Student: The target is small ribosomal subunit protein bS20 from Myxococcia.

Target sequence: MATHKQALKRHRQSVGRAERNNYYKATMRTYIKAARLDLANGDKDAAGESVARVSRYLDRVASRGVIPKLRASRVKSRLNKALAAL

Starting binder: QTGVEALRELYQIVKARNPAAAKELIDILFPEDDYSPPQFDRAVESVHSLLQKNGIDLSLEETRRRTRRIVFQ

Predicted complex (target, then binder):
């Protein structure tokens, strides 16, 4: 009986973690798109703000284990390199 | 040439014809990590279709070369 209740609890928790991770990833994608758009338009001031915003968010989601730290670093590096070239 | 520079070049070409299509280009060419070969092929086809729809006469092969730079460099 205890193992049956524990299995149901684990299922609820795994669904909640998946939904939370999907939320973080969706927000991350929105911020990356905004930064890429600002960079593609050549808008230095807007790109500076949007790159900074997504950089902070990438650090947050990496620290939470939503994405690998190496992946977060790679995305930040590419965006910052592009920003410096404007 | 960096991938971001390549993206900006193509984006400006598309934007000159149709600003909404240029935004769609960003949606197609969103590299989260690595594209699998099927995902890359679909992206190339989507970009090529977008270009043709907007009167931009780039061959499929040239579209593939530009997309490769954008996604992987």
């Amino acid at each position: 009986m205890a193992t049956h209740k524990q299995a149901l609890k684990r299922h609820r928790q795994s669904v909640g973690r998946a939904e939370r991770n999907n939320y973080y990833k969706a927000t991350m994608r929105t911020y990356i798109k905004a930064a890429r758009l600002d960079l593609a338009n050549g808008d230095k001031d807007a790109a500076g703000e949007s790159v900074a915003r997504v950089s902070r968010y990438l650090d947050r989601v990496a620290s939470r284990g939503v994405i690998p730290k190496l992946r977060a670093s790679r995305v930040k590096s590419r965006l910052n390199k592009a920003l410096a070239a404007l | 040439q960096t991938g971001v520079e390549a993206l900006r070049e193509l984006y400006q070409i598309v934007k000159a014809r149709n600003p909404a299509a240029a935004k769609e280009l960003i949606d197609i060419l969103f590299p989260e990590d690595d594209y699998s070969p099927p995902q890359f092929d679909r992206a190339v086809e989507s970009v090529h279709s977008l270009l043709q729809k907007n009167g931009i006469d780039l061959s499929l092969e040239e579209t593939r070369r530009r997309t490769r730079r954008i996604v992987f460099q």

Tutor: All the structures and binding effects we discuss are predicted by computer, not measured in a laboratory.

Student: The first candidate is Val4→Ile, in the binder's first helix, where valine rests against target Ala82. What happens?

Tutor: The predicted effect is positive. Isoleucine keeps Ala82 and also reaches the target's Leu39, Arg78 and Leu79, so its extra carbon probably fills a largely hydrophobic patch better. This becomes the best design so far.

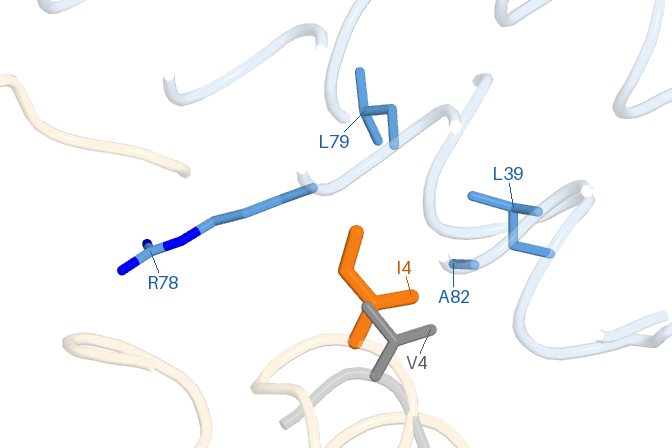
Val4→Ile with target Leu39, Arg78, Leu79 and Ala82, showing the old side chain in gray, the new in orange and target residues in blue. Dashes in these pictures mark polar contacts in a single prediction; the description keeps to bonds found in a majority of the models.

Student: What about Pro31→Ala? That loop proline only grazes target Arg36.

Tutor: Here the predicted effect is negative, so proline stays. Alanine brushes target Arg29, and contacts rearrange elsewhere: the binder's Leu29 loses its backbone hydrogen bond to target Arg36, while its Leu7 gains target Ala40. Proline's rigidity may help shape the loop in this design.

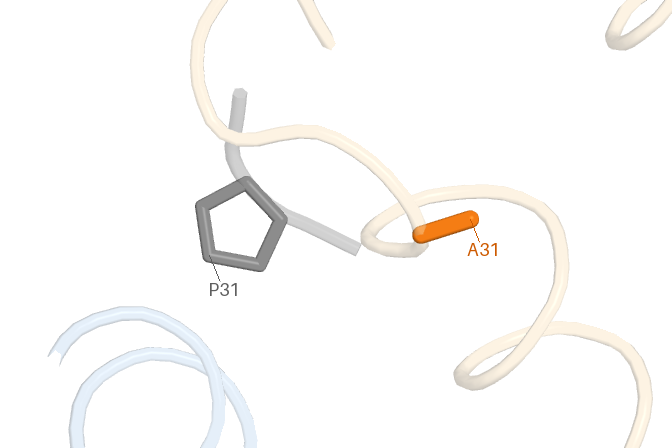
Pro31→Ala, with the old binder laid onto the new pose.

Student: And Asp27→Tyr, in the second helix, where aspartate just reaches target Lys33?

Tutor: Its predicted effect is negative. Tyrosine lies against Lys33, but the Leu29 hydrogen bond goes, as does the salt bridge from binder Glu32 to target Arg29. Giving up an acid beside this basic surface may cost more than the ring adds.

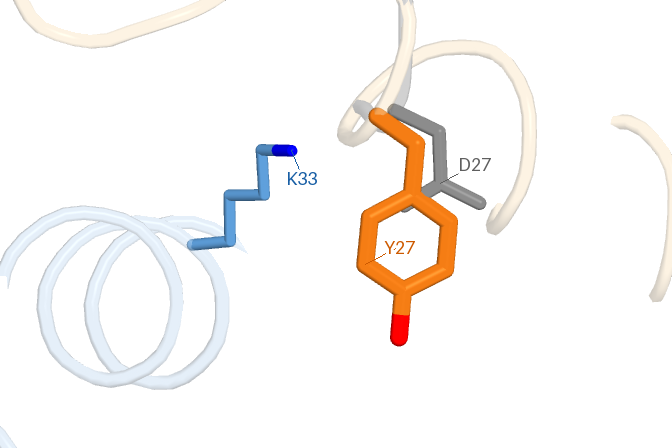
Asp27→Tyr beside target Lys33.

Student: Suppose we pair Leu7→Phe with Gln12→Ala. Leucine contacts target Arg36, and glutamine hydrogen-bonds to the backbone of target Ala40.

Tutor: The predicted effect is strongly negative, with no reliable placement of the binder. The ring might crowd the interface, and alanine cannot make that side-chain hydrogen bond, but their effects cannot be separated.

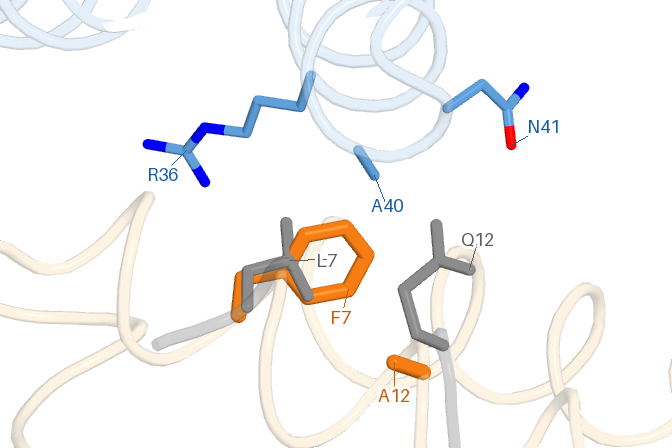
Leu7→Phe and Gln12→Ala with target Arg36, Ala40 and Asn41.

Student: How does Gln39→Glu fare? This third-helix glutamine has no lasting contact with the target.

Tutor: It has a negative predicted effect. Glutamate makes no lasting contact either, yet the pose shifts, and binder Thr2 leaves target Lys81 among other changes. The contacts do not explain why this substitution matters.

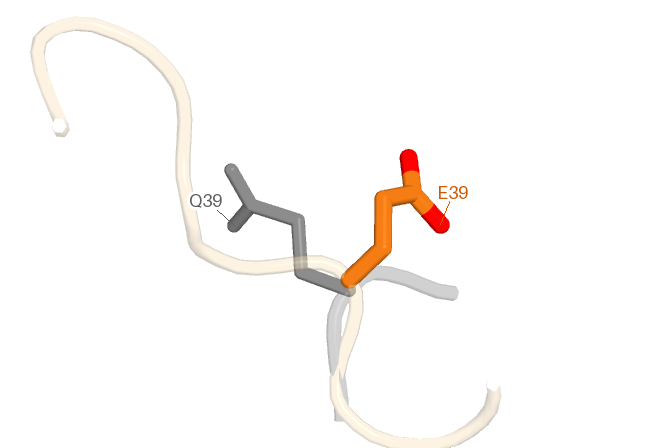
Gln39→Glu, with the old binder superimposed on the new pose.

Student: What if the proline skimming target Arg36 is replaced through Pro31→His?

Tutor: The predicted effect is negative. Histidine only brushes target Arg29, and the surrounding contacts change much as they do with alanine. That similarity suggests the loss of proline matters more here than what replaces it.

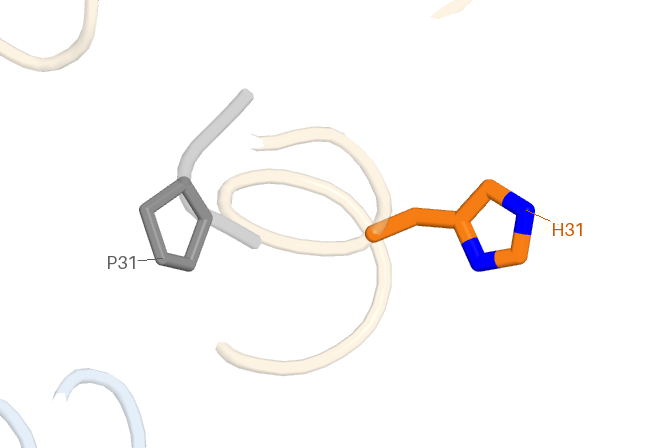
Pro31→His, with the old binder overlaid on the new pose.

Student: Take Ile26→Gln with Pro31→Tyr. The second-helix isoleucine leans on target Lys33, and the proline is at the edge of target Arg36.

Tutor: Together they have a large negative predicted effect and leave the binding arrangement uncertain. A polar amide may suit the hydrocarbon stem of Lys33 poorly, though the loop substitution could also contribute.

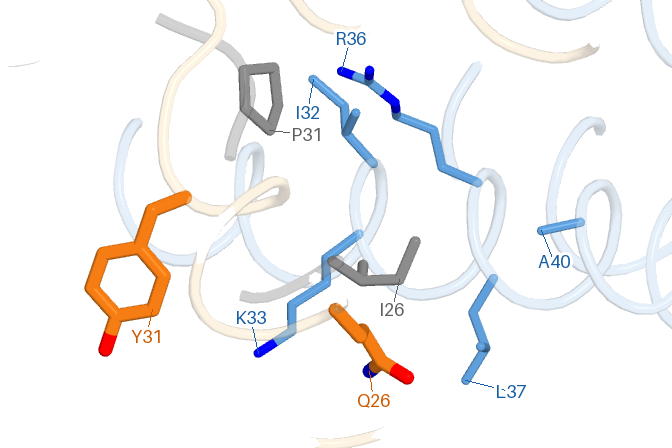
Ile26→Gln and Pro31→Tyr with target Ile32, Lys33, Arg36, Leu37 and Ala40.

Student: And Ile26→Gln with Val71→Thr? Besides the isoleucine against target Lys33, this changes a fourth-helix valine lightly touching target Arg78.

Tutor: Again the predicted effect is strongly negative, and no dependable pose emerges. The shared glutamine points suspicion at position 26, although neither candidate isolates it.

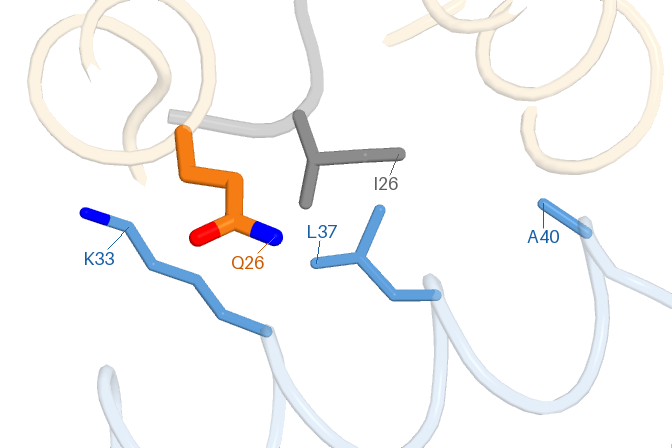
Ile26→Gln with target Lys33, Leu37 and Ala40.

Student: Consider Arg8→Lys and Glu32→Arg. The first-helix arginine lies against target Ala40, and the loop glutamate forms a salt bridge with target Arg29.

Tutor: This pair's predicted effect is sharply negative, and the binder's position becomes uncertain. Reversing the charge at 32 plausibly turns attraction to Arg29 into repulsion, but the lysine may share responsibility.

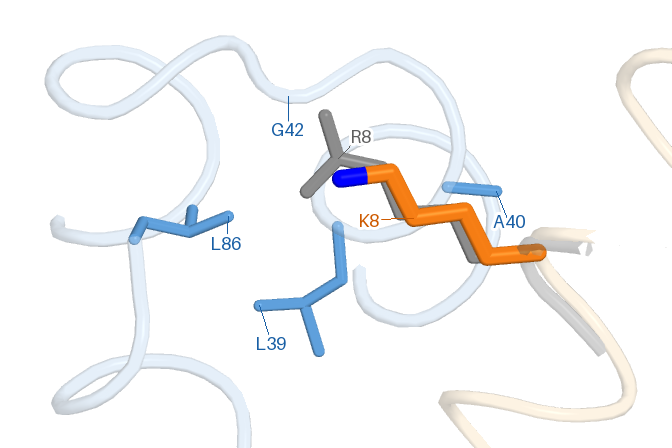
Arg8→Lys with target Leu39, Ala40, Gly42 and Leu86.

Student: What of Thr2→Ser, Ile4→Val, Ala16→Glu and Gln39→Glu together? Threonine touches target Lys81, isoleucine fills the patch around target Leu39 and Ala82, and the other two have no stable partner.

Tutor: The prediction is a large negative effect, without a trustworthy pose. This undoes the helpful isoleucine and includes a glutamate at 39 that is unfavorable alone, so several causes are possible.

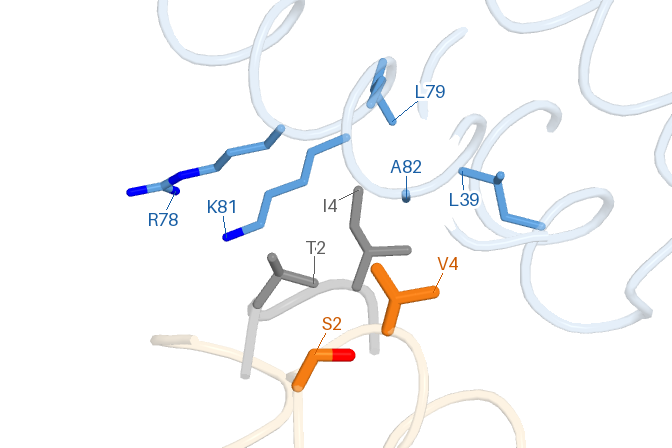
Ile4→Val and Thr2→Ser with target Leu39, Arg78, Leu79, Lys81 and Ala82.

Student: What does Arg8→Lys do alone, at that contact with target Ala40?

Tutor: The predicted effect is negative. Lysine still meets Ala40, but the binder's Thr2 contact, Leu29 hydrogen bond and Glu32 salt bridge disappear. Charge is conserved, so arginine's reach or broad tip may matter. The milder outcome suggests that Glu32→Arg adds harm in the earlier pair.

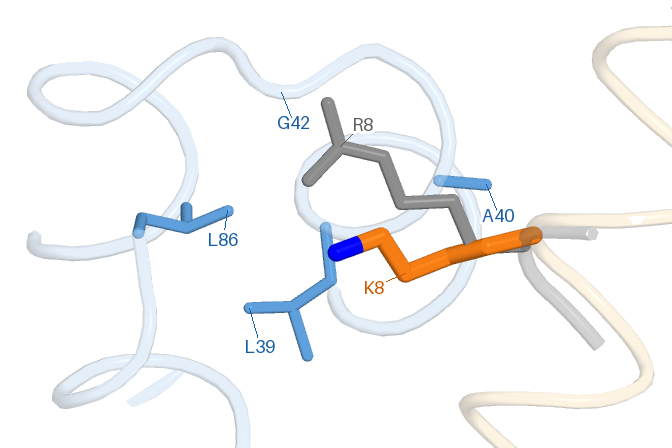
Arg8→Lys alone, with target Leu39, Ala40, Gly42 and Leu86.

Student: Now take Ile28→Val, Pro31→Ala, Gln52→Arg and Phe72→Gln. Proline grazes target Arg36, while the others, in the second, third and fourth helices, have no consistent target contact.

Tutor: The predicted effect is strongly positive, and all four pass into the best design so far. Alanine brushes target Arg29, and the other three still lack a regular partner. Elsewhere, binder Leu7 meets target Ala40, binder Arg8 takes over from Gln12 in hydrogen-bonding to that alanine's backbone, and binder Ile26 reaches target Arg36.

The helices may be seated better, but no single substitution earns the credit. Pro31→Ala is unfavorable alone, so context evidently matters. The Thr2 contact and Leu29 hydrogen bond vanish here too, so neither seems essential.

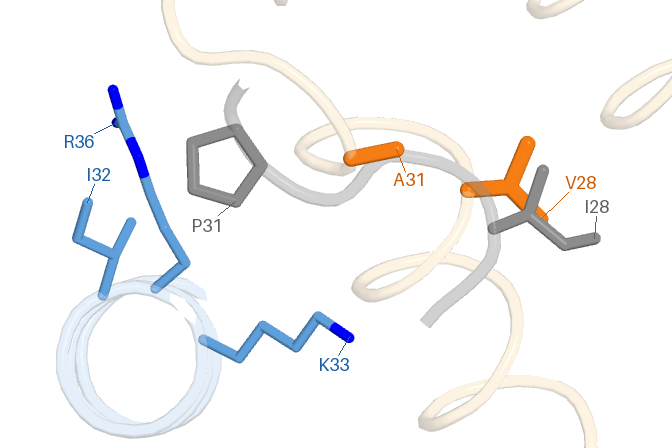
Pro31→Ala and Ile28→Val with target Ile32, Lys33 and Arg36.

Student: How about Glu9→Lys with Lys15→Met, both in the first helix? Glutamate has no regular partner, and lysine hydrogen-bonds to target Asn41.

Tutor: Their predicted effect is positive, making this the best design so far. Lys9 has no lasting target contact and Met15 merely skims Asn41. In the binder's loop, however, Asp33 gains a salt bridge to target Arg29, and Asp34 meets target Arg71. Those contacts may account for the gain, though how either substitution produces them is unclear.

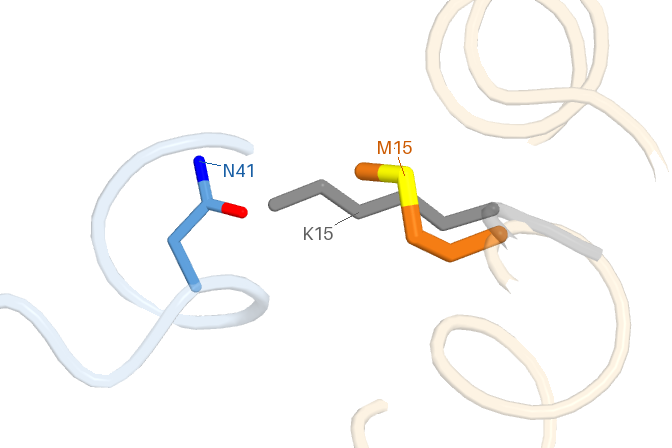
Lys15→Met beside target Asn41.

Student: Consider Leu7→Ile, Lys23→Leu, Ala31→Glu and Val71→Ala. On the target, leucine contacts Ala40, lysine rests on Leu37, alanine brushes Arg29 and Lys33, and valine grazes Arg78.

Tutor: A strongly negative effect is predicted, with no convincing docked arrangement. Glutamate might seem suited to those basic neighbors, but any benefit is hidden in the combination. Reshaping the contacts at 7 and 23 may disturb the fit.

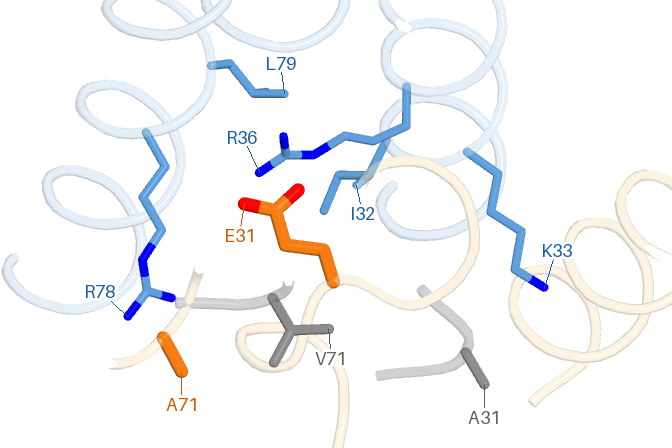
Ala31→Glu and Val71→Ala laid onto the earlier design's pose, with target Ile32, Lys33, Arg36, Arg78 and Leu79.

Student: What about Thr2→Ser, Ile4→Val, Tyr11→Phe and Met15→Lys? Threonine now has no steady partner, and isoleucine touches target Leu39, Ala82 and Leu86. Tyrosine covers target Leu37, Ala40 and Asn41, hydrogen-bonding to that asparagine, which methionine skims.

Tutor: The predicted effect is strongly negative. Serine stays unengaged and valine retains only Ala82. Phenylalanine covers the same residues but lacks the hydroxyl for the hydrogen bond. Lys15 regains its bond to Asn41, apparently too little to offset the probable losses at 4 and 11.

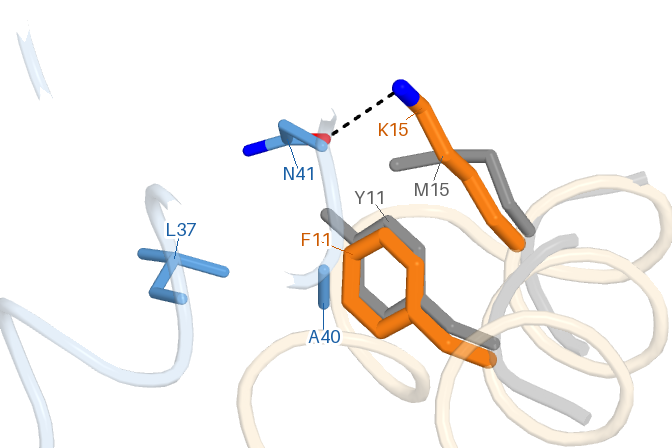
Tyr11→Phe and Met15→Lys with target Leu37, Ala40 and Asn41.

Student: And Phe30→Leu with Ala31→Trp? Phenylalanine, ending the second helix, lies against target Arg36, and alanine lightly touches target Arg29 and Lys33.

Tutor: They bring a large negative predicted effect. Leucine keeps Arg36, tryptophan rests on Arg29, and binder Asp27 pairs with Lys33. But the binder's Glu32 and Asp33 both lose their salt bridges to Arg29, and its Ile26 loses Arg36. The bulky ring may displace the acids, though the leucine could matter too.

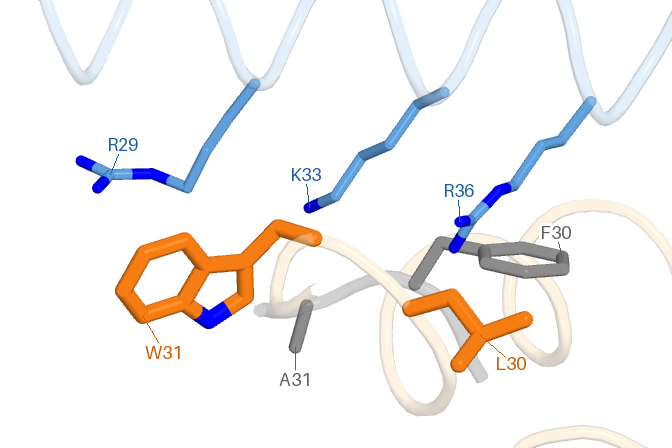
Ala31→Trp and Phe30→Leu with target Arg29, Lys33 and Arg36.

Student: What does Ile26→Leu do? The isoleucine sits against target Lys33, Arg36 and Leu37.

Tutor: Its predicted effect is strongly negative, and the binder cannot be placed reliably. Leucine is the same size and similarly hydrophobic, so isoleucine's branching near the backbone probably supplies the fit. That would also agree with the glutamine candidates.

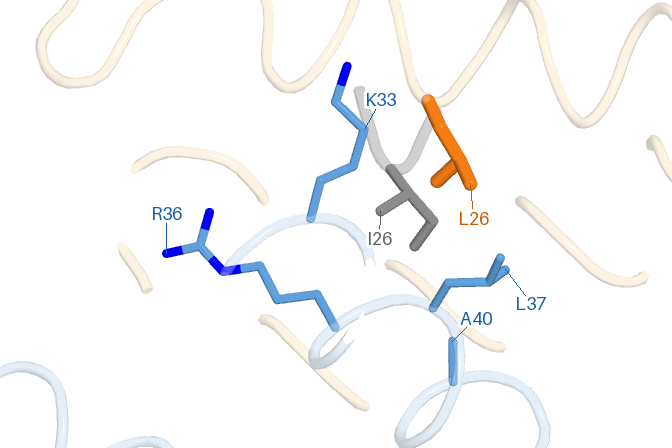
Ile26→Leu with target Lys33, Arg36, Leu37 and Ala40.

Student: Take Ile4→Trp, Ile26→Trp, Ala31→Trp and Asp34→Thr. On the target, the first isoleucine meets Leu39, Ala82 and Leu86, and the second meets Lys33, Arg36 and Leu37. Alanine brushes Arg29 and Lys33, and aspartate contacts Arg71.

Tutor: The predicted effect is heavily negative, with no credible pose. The tryptophans probably overfill their sites, and threonine removes an acid beside an arginine, but the individual costs are unknown.

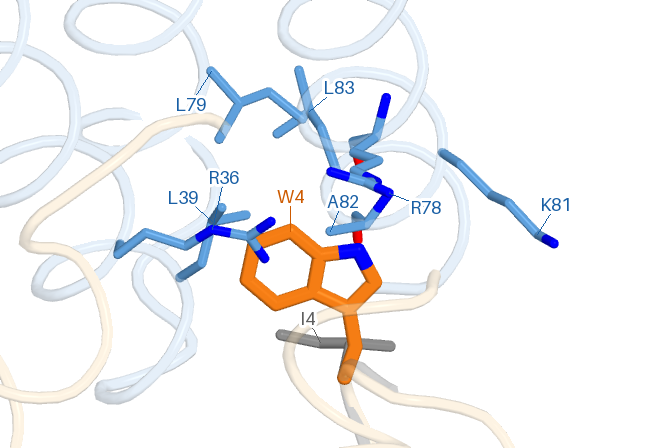
Ile4→Trp laid onto the earlier design's pose, with target Arg36, Leu39, Arg78, Leu79, Lys81, Ala82 and Leu83.

Student: Which design comes out best overall?

Tutor: The one combining Val4→Ile, Glu9→Lys, Lys15→Met, Ile28→Val, Pro31→Ala, Gln52→Arg and Phe72→Gln. Its predicted effect relative to the start is strongly positive, and its interface is modelled with confidence.

Final binder: QTGIEALRKLYQIVMARNPAAAKELIDVLFAEDDYSPPQFDRAVESVHSLLRKNGIDLSLEETRRRTRRIVQQ

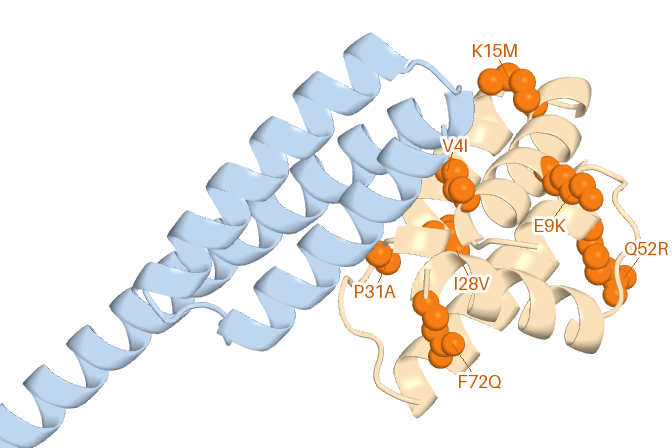
The whole final complex, with the target pale blue, the binder pale orange and side chains that differ from the start as orange spheres.

Student: So what does this target want from a binder?

Tutor: The predictions favor closely fitted hydrophobic side chains alongside an acidic loop. In the binder's first helix, they favor isoleucine at 4 for the target's Leu39, Ala82 and Leu86, with leucine at 7 and arginine at 8 around target Ala40. Tyrosine at 11 offers both a ring for target Leu37 and a hydroxyl for target Asn41.

In the second helix, they favor isoleucine specifically at 26, against target Lys33, Arg36 and Leu37, flanked by the binder's Lys23 and Phe30. The loop's Glu32, Asp33 and Asp34 complement target Arg29 and Arg71, while the binder's Gln72 and Gln73 add backbone hydrogen bonds to target Arg78 and Arg36, respectively.

The predictions argue against shrinking position 4, replacing Ile26 or exchanging Arg8 for lysine. With less certainty, since the evidence mostly comes from combinations, they also disfavor bulky rings at 4, 7 or 31, losing the hydroxyl at 11, and removing or reversing the loop's negative charges.